# Side-chain replacements in a minibinder against a HIRAN domain-containing protein

The target was a HIRAN domain-containing protein from Thermodesulfobacteriota.

Target sequence: MKNNVFSPIQTRLTGVTFDDCQANIRKWGCPDIGTYALVREPENPHDPNAVRVSLFGIYEMGYLPRWLAKDIAPQMDAGRTFIAEFICRNEYGAYENIGITVRIVETVG

Starting binder sequence: MSLLELYLLVSREAGKMSRAERKQIRLIADAIEEEGTDDFDEVIDKMEASGDVSPEVVEFLRRQVNQ

Computed backbone of the complex, before any changes:
């Protein structure tokens, strides 16, 4: 029997200064509504493996880092389903951009 | 349809939508939340009339409600 089990992986999101991510992380980044959709961006001119992380698919929180996107994107394109679970906001100071840490898990979809 | 049901619908369908379409749906959801209304058709109609959202996005949302 062959099983391709995806082990959950924790990561900080990238691209958090774009697409209103700063406001979205501050408003929505909490454990109570902490399940995010992964949305493929194969047309992304900077990375054909780009995977966006968005609450309900409409409040952008950031991107998977390139190293993880390289692994996850082909699996998504092959039909596997993943989500991101909120872990914490990464707060560095009043005048610093806020970050976000999530855990990527595979779901049955 | 409730606002939660809209969120769950869009989350399920997000992979089939463009970045621009997802942004327009976000604007609708934000307007509904701000008004605190259950009358989504009224909000959607106003935003279509003002040109804030495209007829294509409106048709998509209306089609999903009728399923």
């Amino acid at each position: 029997m062959k099983n391709n089990v995806f082990s959950p992986i924790q990561t900080r999101l990238t691209g958090v200064t774009f697409d209103d991510c700063q406001a979205n992380i501050r408003k929505w980044g909490c454990p109570d509504i902490g399940t995010y959709a992964l949305v493929r961006e194969p047309e992304n001119p900077h990375d054909p493996n780009a995977v966006r992380v968005s609450l309900f698919g409409i409040y952008e929180m950031g991107y998977l880092p390139r190293w993880l996107a390289k692994d996850i994107a082909p699996q998504m394109d092959a039909g596997r389903t993943f989500i991101a679970e909120f872990i914490c906001r990464n707060e560095y100071g009043a005048y610093e951009n806020i970050g976000i840490t999530v855990r990527i898990v595979e779901t049955v979809g | 349809m409730s606002l939660l049901e809209l969120y769950l619908l869009v989350s399920r369908e997000a992979g089939k939508m463009s970045r621009a379409e997802r942004k327009q749906i976000r604007l609708i959801a934000d307007a509904i939340e701000e008004e605190g209304t259950d009358d989504f058709d009224e909000v959607i109609d106003k935003m279509e009339a003002s040109g804030d959202v495209s007829p294509e996005v409106v048709e998509f949302l209306r089609r999903q409600v009728n399923q």

All structures and outcomes here came from computational predictions of the interface, and none was measured in a laboratory.

## 1. R19Y

Replacing binder R19 with tyrosine, in helix 2, raised the predicted affinity. The arginine had formed a salt bridge with target D19 but sat close to the positive charge of target R52. The tyrosine packed against target D19, R52 and E60, suggesting that a neutral ring suited this mixed-charge patch by adding contact without repulsion. R19Y was carried forward.

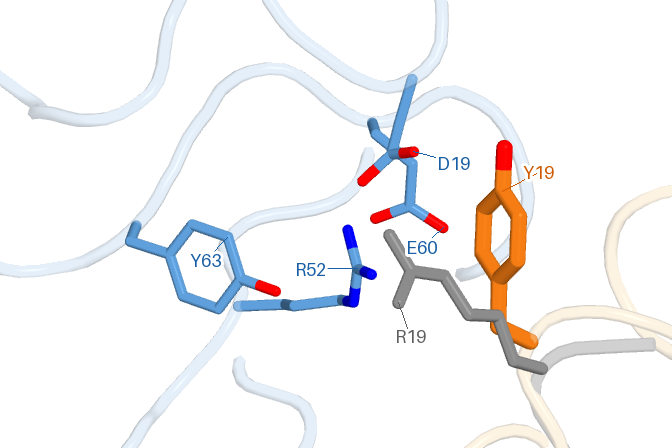
Binder R19Y, with the old side chain in gray, the new one in orange, and target D19, R52, E60 and Y63 in blue. The close-ups each come from a single predicted structure, whose polar contacts are dashed; the text follows the consensus of the predictions, so the two can differ.

## 2. G15P

With G15P in helix 1, the binder was predicted to bind much more tightly. Glycine had only grazed target V39, whereas the proline ring rested on target V39 and G57, probably filling unused space. Binder Y7 gained contact with target W28 and a hydrogen bond to target Y59, and binder Y19 gained a hydrogen bond to target D19. A backbone hydrogen bond between binder S11 and target F56 was lost. The binder with R19Y and G15P became the best design so far.

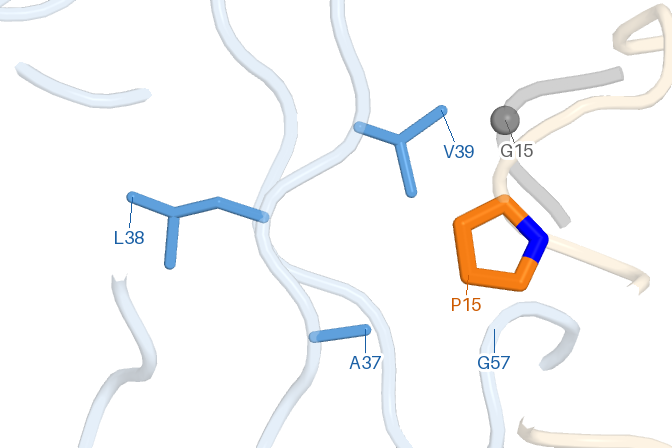
Binder G15P beside target A37, L38, V39 and G57.

## 3. A14D

A14D, in helix 1, was predicted to destabilize the complex greatly. The alanine had lain against target G57, and with aspartate the binder could not be placed reliably. Such a close approach to the target backbone probably left little room for a larger, charged group. Alanine was retained.

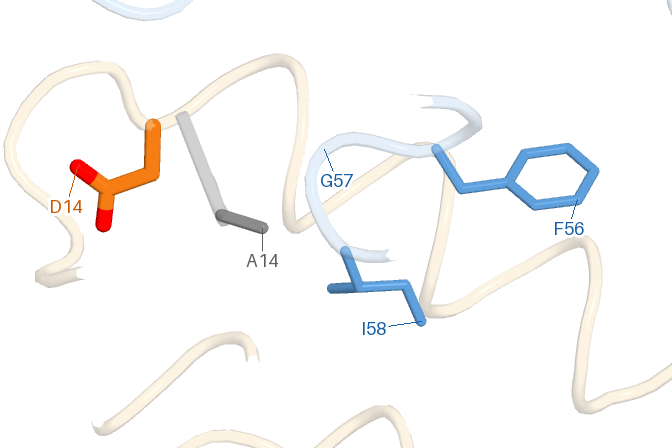
Binder A14D, overlaid on the earlier pose, with target F56, G57 and I58.

## 4. Y7H

Predicted affinity was lower with Y7H in helix 1. Histidine kept the tyrosine's contacts with target W28, F56 and Y59, including the hydrogen bond, but no longer reached target I58. Binder R26 also lost its hydrogen bond to the backbone of target I58, and binder D30 lost its hold on target Y59. The smaller ring seemed to loosen the surrounding patch, and it was not kept.

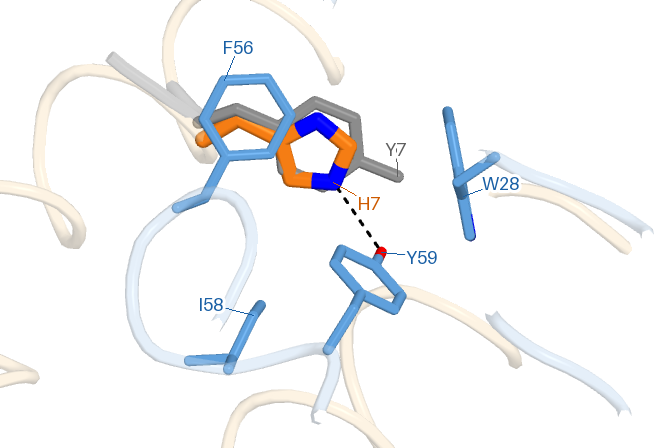
Binder Y7H among target W28, F56, I58 and Y59.

## 5. Y7S, R22Y, R26G and A29N

The design combining Y7S in helix 1 with R22Y, R26G and A29N in helix 2 was predicted to bind far more weakly. It had no dependable binding geometry. The replacements removed the ring of binder Y7 and the arginines that had paired with target E60 and D20, while binder A29 had made little contact. The effects could not be separated, and the set was dropped.

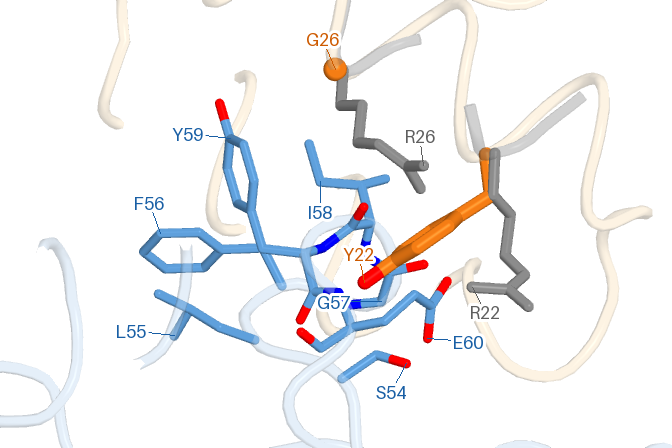
Binder R22Y and R26G, overlaid on the earlier pose, along target S54 through E60.

## 6. S11Y

S11Y, in helix 1, lowered the predicted affinity. Serine had touched target F56, and tyrosine kept that contact while also reaching target A37. The contacts alone did not explain the decline, although the ring may have been too bulky for the space. Serine stayed.

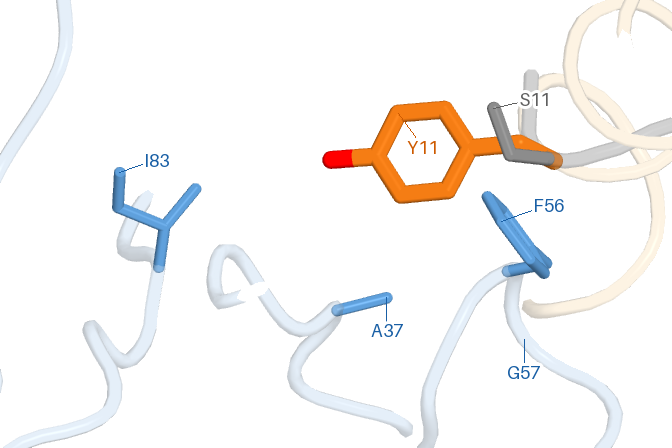
Binder S11Y near target A37, F56, G57 and I83.

## 7. V10D

The helix 1 replacement V10D gave a much lower predicted affinity. Valine had only brushed target F56 and I58, and aspartate made no lasting contact. The binder shifted, however, and its Y7 lost packing against target W28, F56 and I58. A charge beside this hydrophobic patch was probably hard to accommodate, and the replacement was discarded.

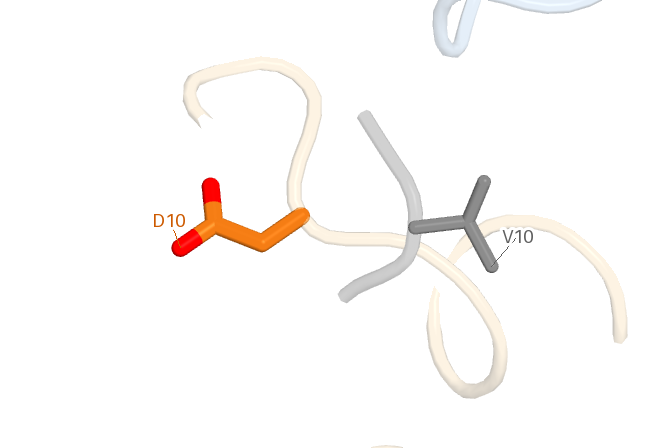
Binder V10D, with the old binder overlaid on the new pose and no target residue near enough to draw.

## 8. L8I, V10I, R22P and D30S

Together, L8I, V10I, R22P and D30S were predicted to destabilize the complex severely, and none was kept. No trustworthy arrangement of the chains emerged. Binder L8 and V10 had been marginal contacts, whereas binder R22 had paired with target E60 and binder D30 had hydrogen-bonded to target Y59. Proline may also have distorted helix 2, but no single cause was isolated.

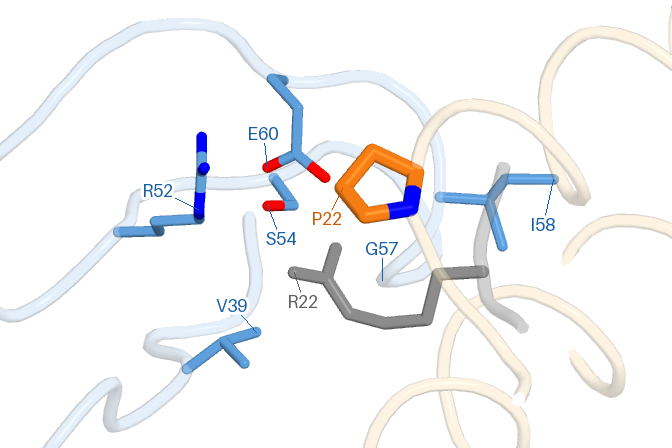
Binder R22P, overlaid on the earlier pose, near target V39, R52, G57 and E60.

## 9. Y7N

Y7N made the predicted binding far weaker. The binder's placement became uncertain, leaving no new contacts to interpret. The short, polar asparagine probably could not cover target W28, F56, I58 and Y59 as tyrosine had, which fitted the milder loss with the intermediate-sized histidine. The best design so far was unchanged.

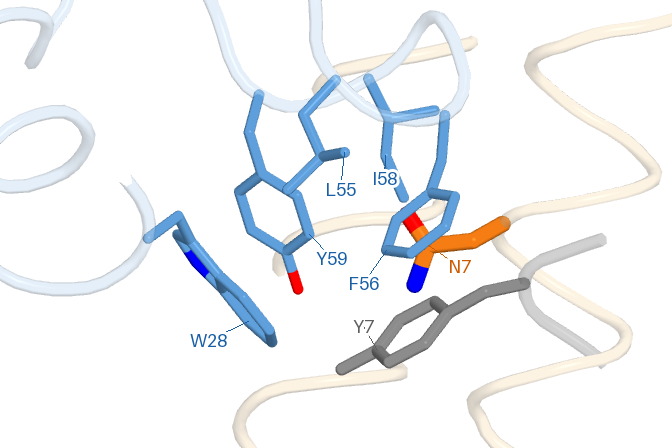
Binder Y7N, overlaid on the earlier pose, with target W28, F56, I58 and Y59.

## 10. Y19F

The Y19F design was predicted to bind more weakly. Phenylalanine still lay against target D19, R52 and E60 but lacked the hydroxyl that had hydrogen-bonded to target D19. Binder P15 also lost contact with target V39, and binder R26 lost its hydrogen bond to the backbone of target I58. The hydroxyl appeared to help position the binder, and tyrosine was retained.

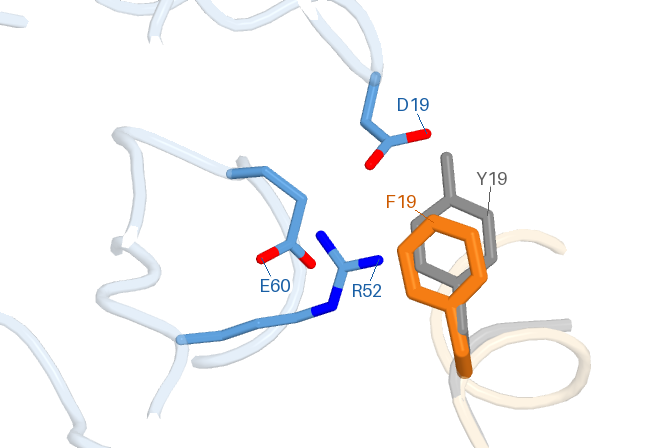
Binder Y19F facing target D19, R52 and E60.

## 11. P15Y

Predicted affinity fell with P15Y. Proline had fitted against target V39 and G57, but tyrosine only skimmed V39, and binder Y7 lost contact with target W28. This spot seemed to favor a compact ring over both glycine and a large aromatic group. Proline stayed.

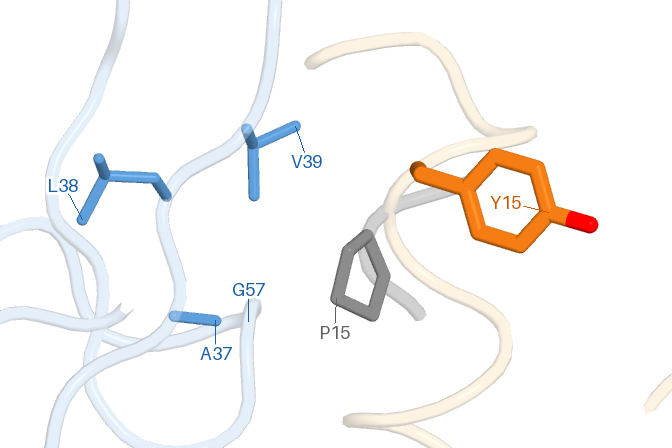
Binder P15Y beside target A37, L38, V39 and G57.

## 12. P15S, R22M, I25P and E33K

Combining P15S, R22M, I25P and E33K sharply lowered the predicted affinity. The binder had no well-defined position on the target. Besides removing binder P15 and R22, the set put a proline into helix 2 where binder I25 had touched target I58, and reversed the charge that had paired with target K27. Any of these could have contributed, and all were dropped.

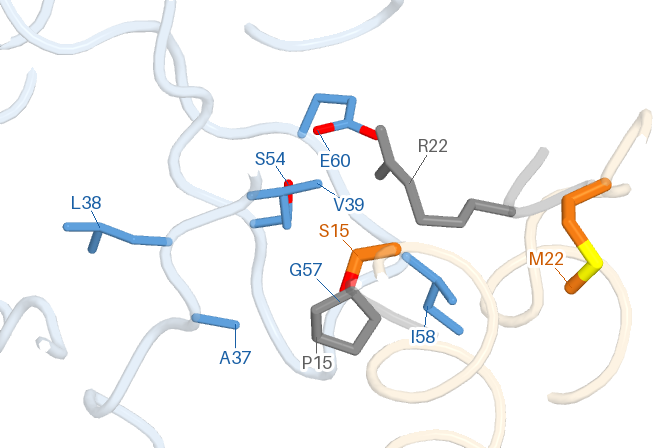
Binder R22M and P15S, overlaid on the earlier pose, near target A37, V39, G57 and E60.

## 13. S11P

S11P was predicted to destabilize the complex strongly and was not kept. Proline touched target F56 as serine had, but binder Y7 lost its contact with target W28 and its hydrogen bond to target Y59, and binder P15 came off target V39. Proline lacks the backbone amide hydrogen that a helix uses, so here it may have bent helix 1 and displaced its neighbors.

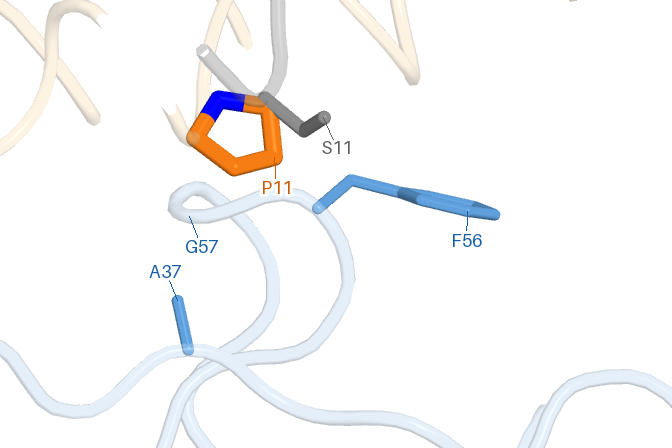
Binder S11P with target A37, F56 and G57.

## 14. L8W, R22N, R26K and A29G

With L8W, R22N, R26K and A29G, predicted binding was much weaker. No reliable complex was obtained. Asparagine could not reproduce the salt bridge from binder R22 to target E60, tryptophan added bulk near target F56, and glycine may have weakened helix 2, while lysine preserved the charge at binder position 26. Their individual effects were unresolved, and the design was set aside.

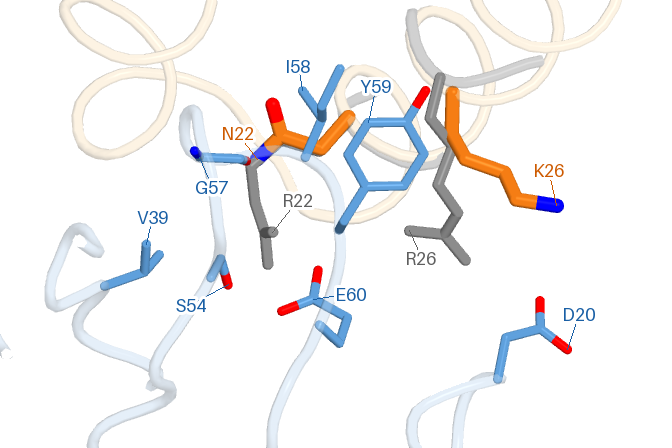
Binder R22N and R26K, overlaid on the earlier pose, near target D20, G57, I58, Y59 and E60.

## 15. R26Y

R26Y alone, in helix 2, gave a far lower predicted affinity. Arginine had formed a salt bridge with target D20, hydrogen-bonded to the backbone of target I58, and lain along target I58 and Y59. With tyrosine the binding mode was uncertain, suggesting that the site needed a flexible, positive side chain. The replacement was rejected.

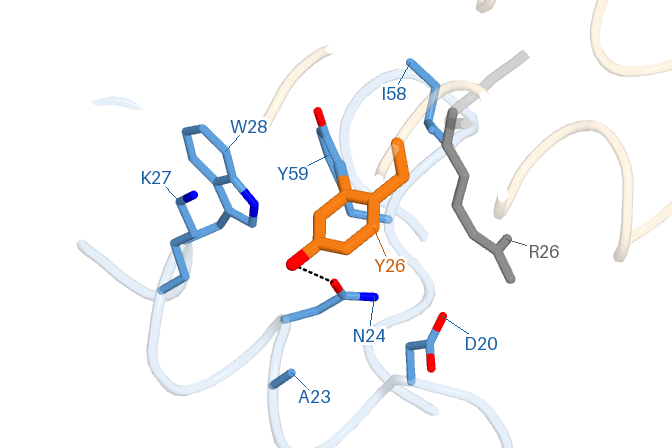
Binder R26Y, overlaid on the earlier pose, among target D20, N24, K27, I58 and Y59.

## 16. Y7R, S11G, R26K and I28V

The design carrying Y7R, S11G, R26K and I28V was predicted to bind more tightly than the best design so far. Binder R7 lacked the tyrosine's contact with target I58 and sat near the like charge of target K27, but it still lay against target W28, F56 and Y59 and hydrogen-bonded to Y59. Binder K26 kept the salt bridge to target D20 and the packing against target I58 and Y59, without the backbone hydrogen bond.

Binder G11 scarcely met target F56, which binder L4 now reached. Binder position 28 made no consistent target contact before or after, and binder D30 lost its packing against target Y59. No single replacement could be credited, and all four were carried forward.

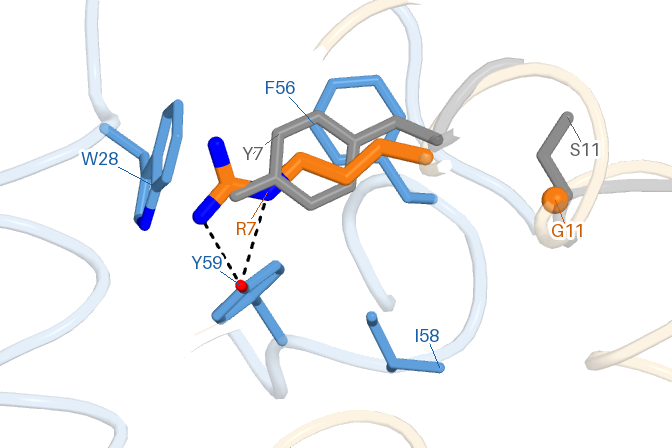
Binder Y7R and S11G with target W28, F56, I58 and Y59.

## 17. D45A

D45A, in helix 3, left the predicted affinity essentially unchanged. Neither side chain engaged the target, and the loss of a contact between binder P15 and target A37 had no evident cost. The replacement was not adopted.

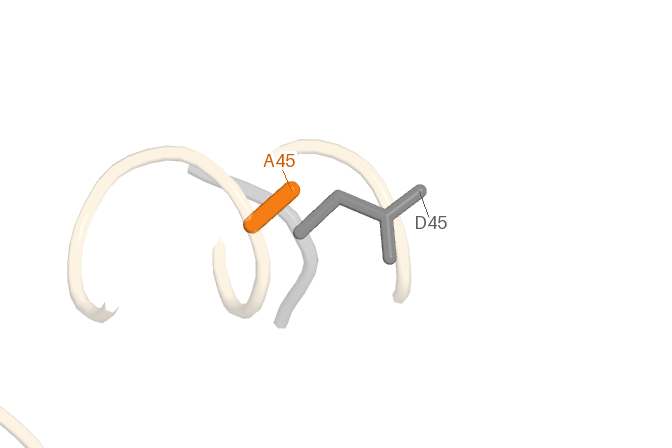
Binder D45A, with no target residue near enough to draw.

## 18. L8I, Y19W, R22K and E33Y

Predicted affinity dropped steeply with L8I, Y19W, R22K and E33Y. The binder could not be positioned with confidence. The set reshaped a contact with target F56 and removed both the hydroxyl that had bonded to target D19 and the charge that had paired with target K27. Keeping a positive charge at binder position 22 was not enough in this combination, and none of the replacements was kept.

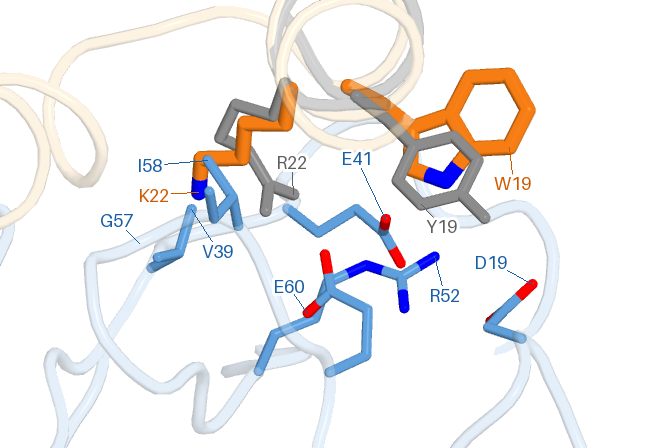
Binder R22K and Y19W, overlaid on the earlier pose, near target D19, R52, G57 and E60.

## The resulting binder

The overall best was design 16, which carried Y7R, S11G, G15P, R19Y, R26K and I28V. Its interface was modelled with confidence, and its predicted affinity was much higher than that of the starting binder.

Final binder sequence: MSLLELRLLVGREAPKMSYAERKQIKLVADAIEEEGTDDFDEVIDKMEASGDVSPEVVEFLRRQVNQ

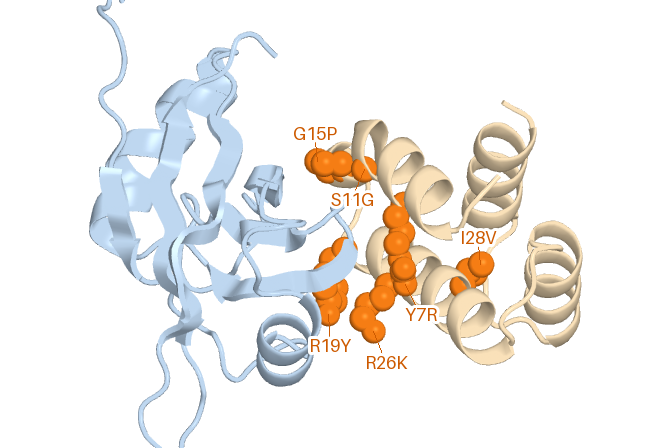
The whole final complex, with the target in pale blue, the binder in pale orange, and side chains that differ from the start as orange spheres.

## What the predictions favored

The predictions favored two binder helices covering target F56 through Y59, with polar partners around that stretch. In helix 1, binder position 7 needed a side chain long enough to span target W28, F56 and Y59 and hydrogen-bond to Y59. Tyrosine served, as did arginine alongside other replacements. Binder L4, L8 and V10 supplied hydrophobic contact with target F56 and I58. Small residues suited binder positions 11 and 14, and proline at binder position 15, against target V39 and G57, gave the largest predicted gain.

In helix 2, the predictions favored tyrosine at binder position 19, with its hydroxyl toward target D19, and arginine or lysine at binder position 26, opposite target D20. Binder R22 linked target E60 and the backbone of target G57. Every design that replaced it fared much worse, although it was never replaced alone. Binder I25, D30 and E33 met target I58, Y59 and K27 respectively, but were not tested singly either.

The changes to avoid in the binder, according to these predictions, were aspartate at position 10 or 14, proline at 11, tyrosine at 11, 15 or 26, and a shorter polar side chain at 7.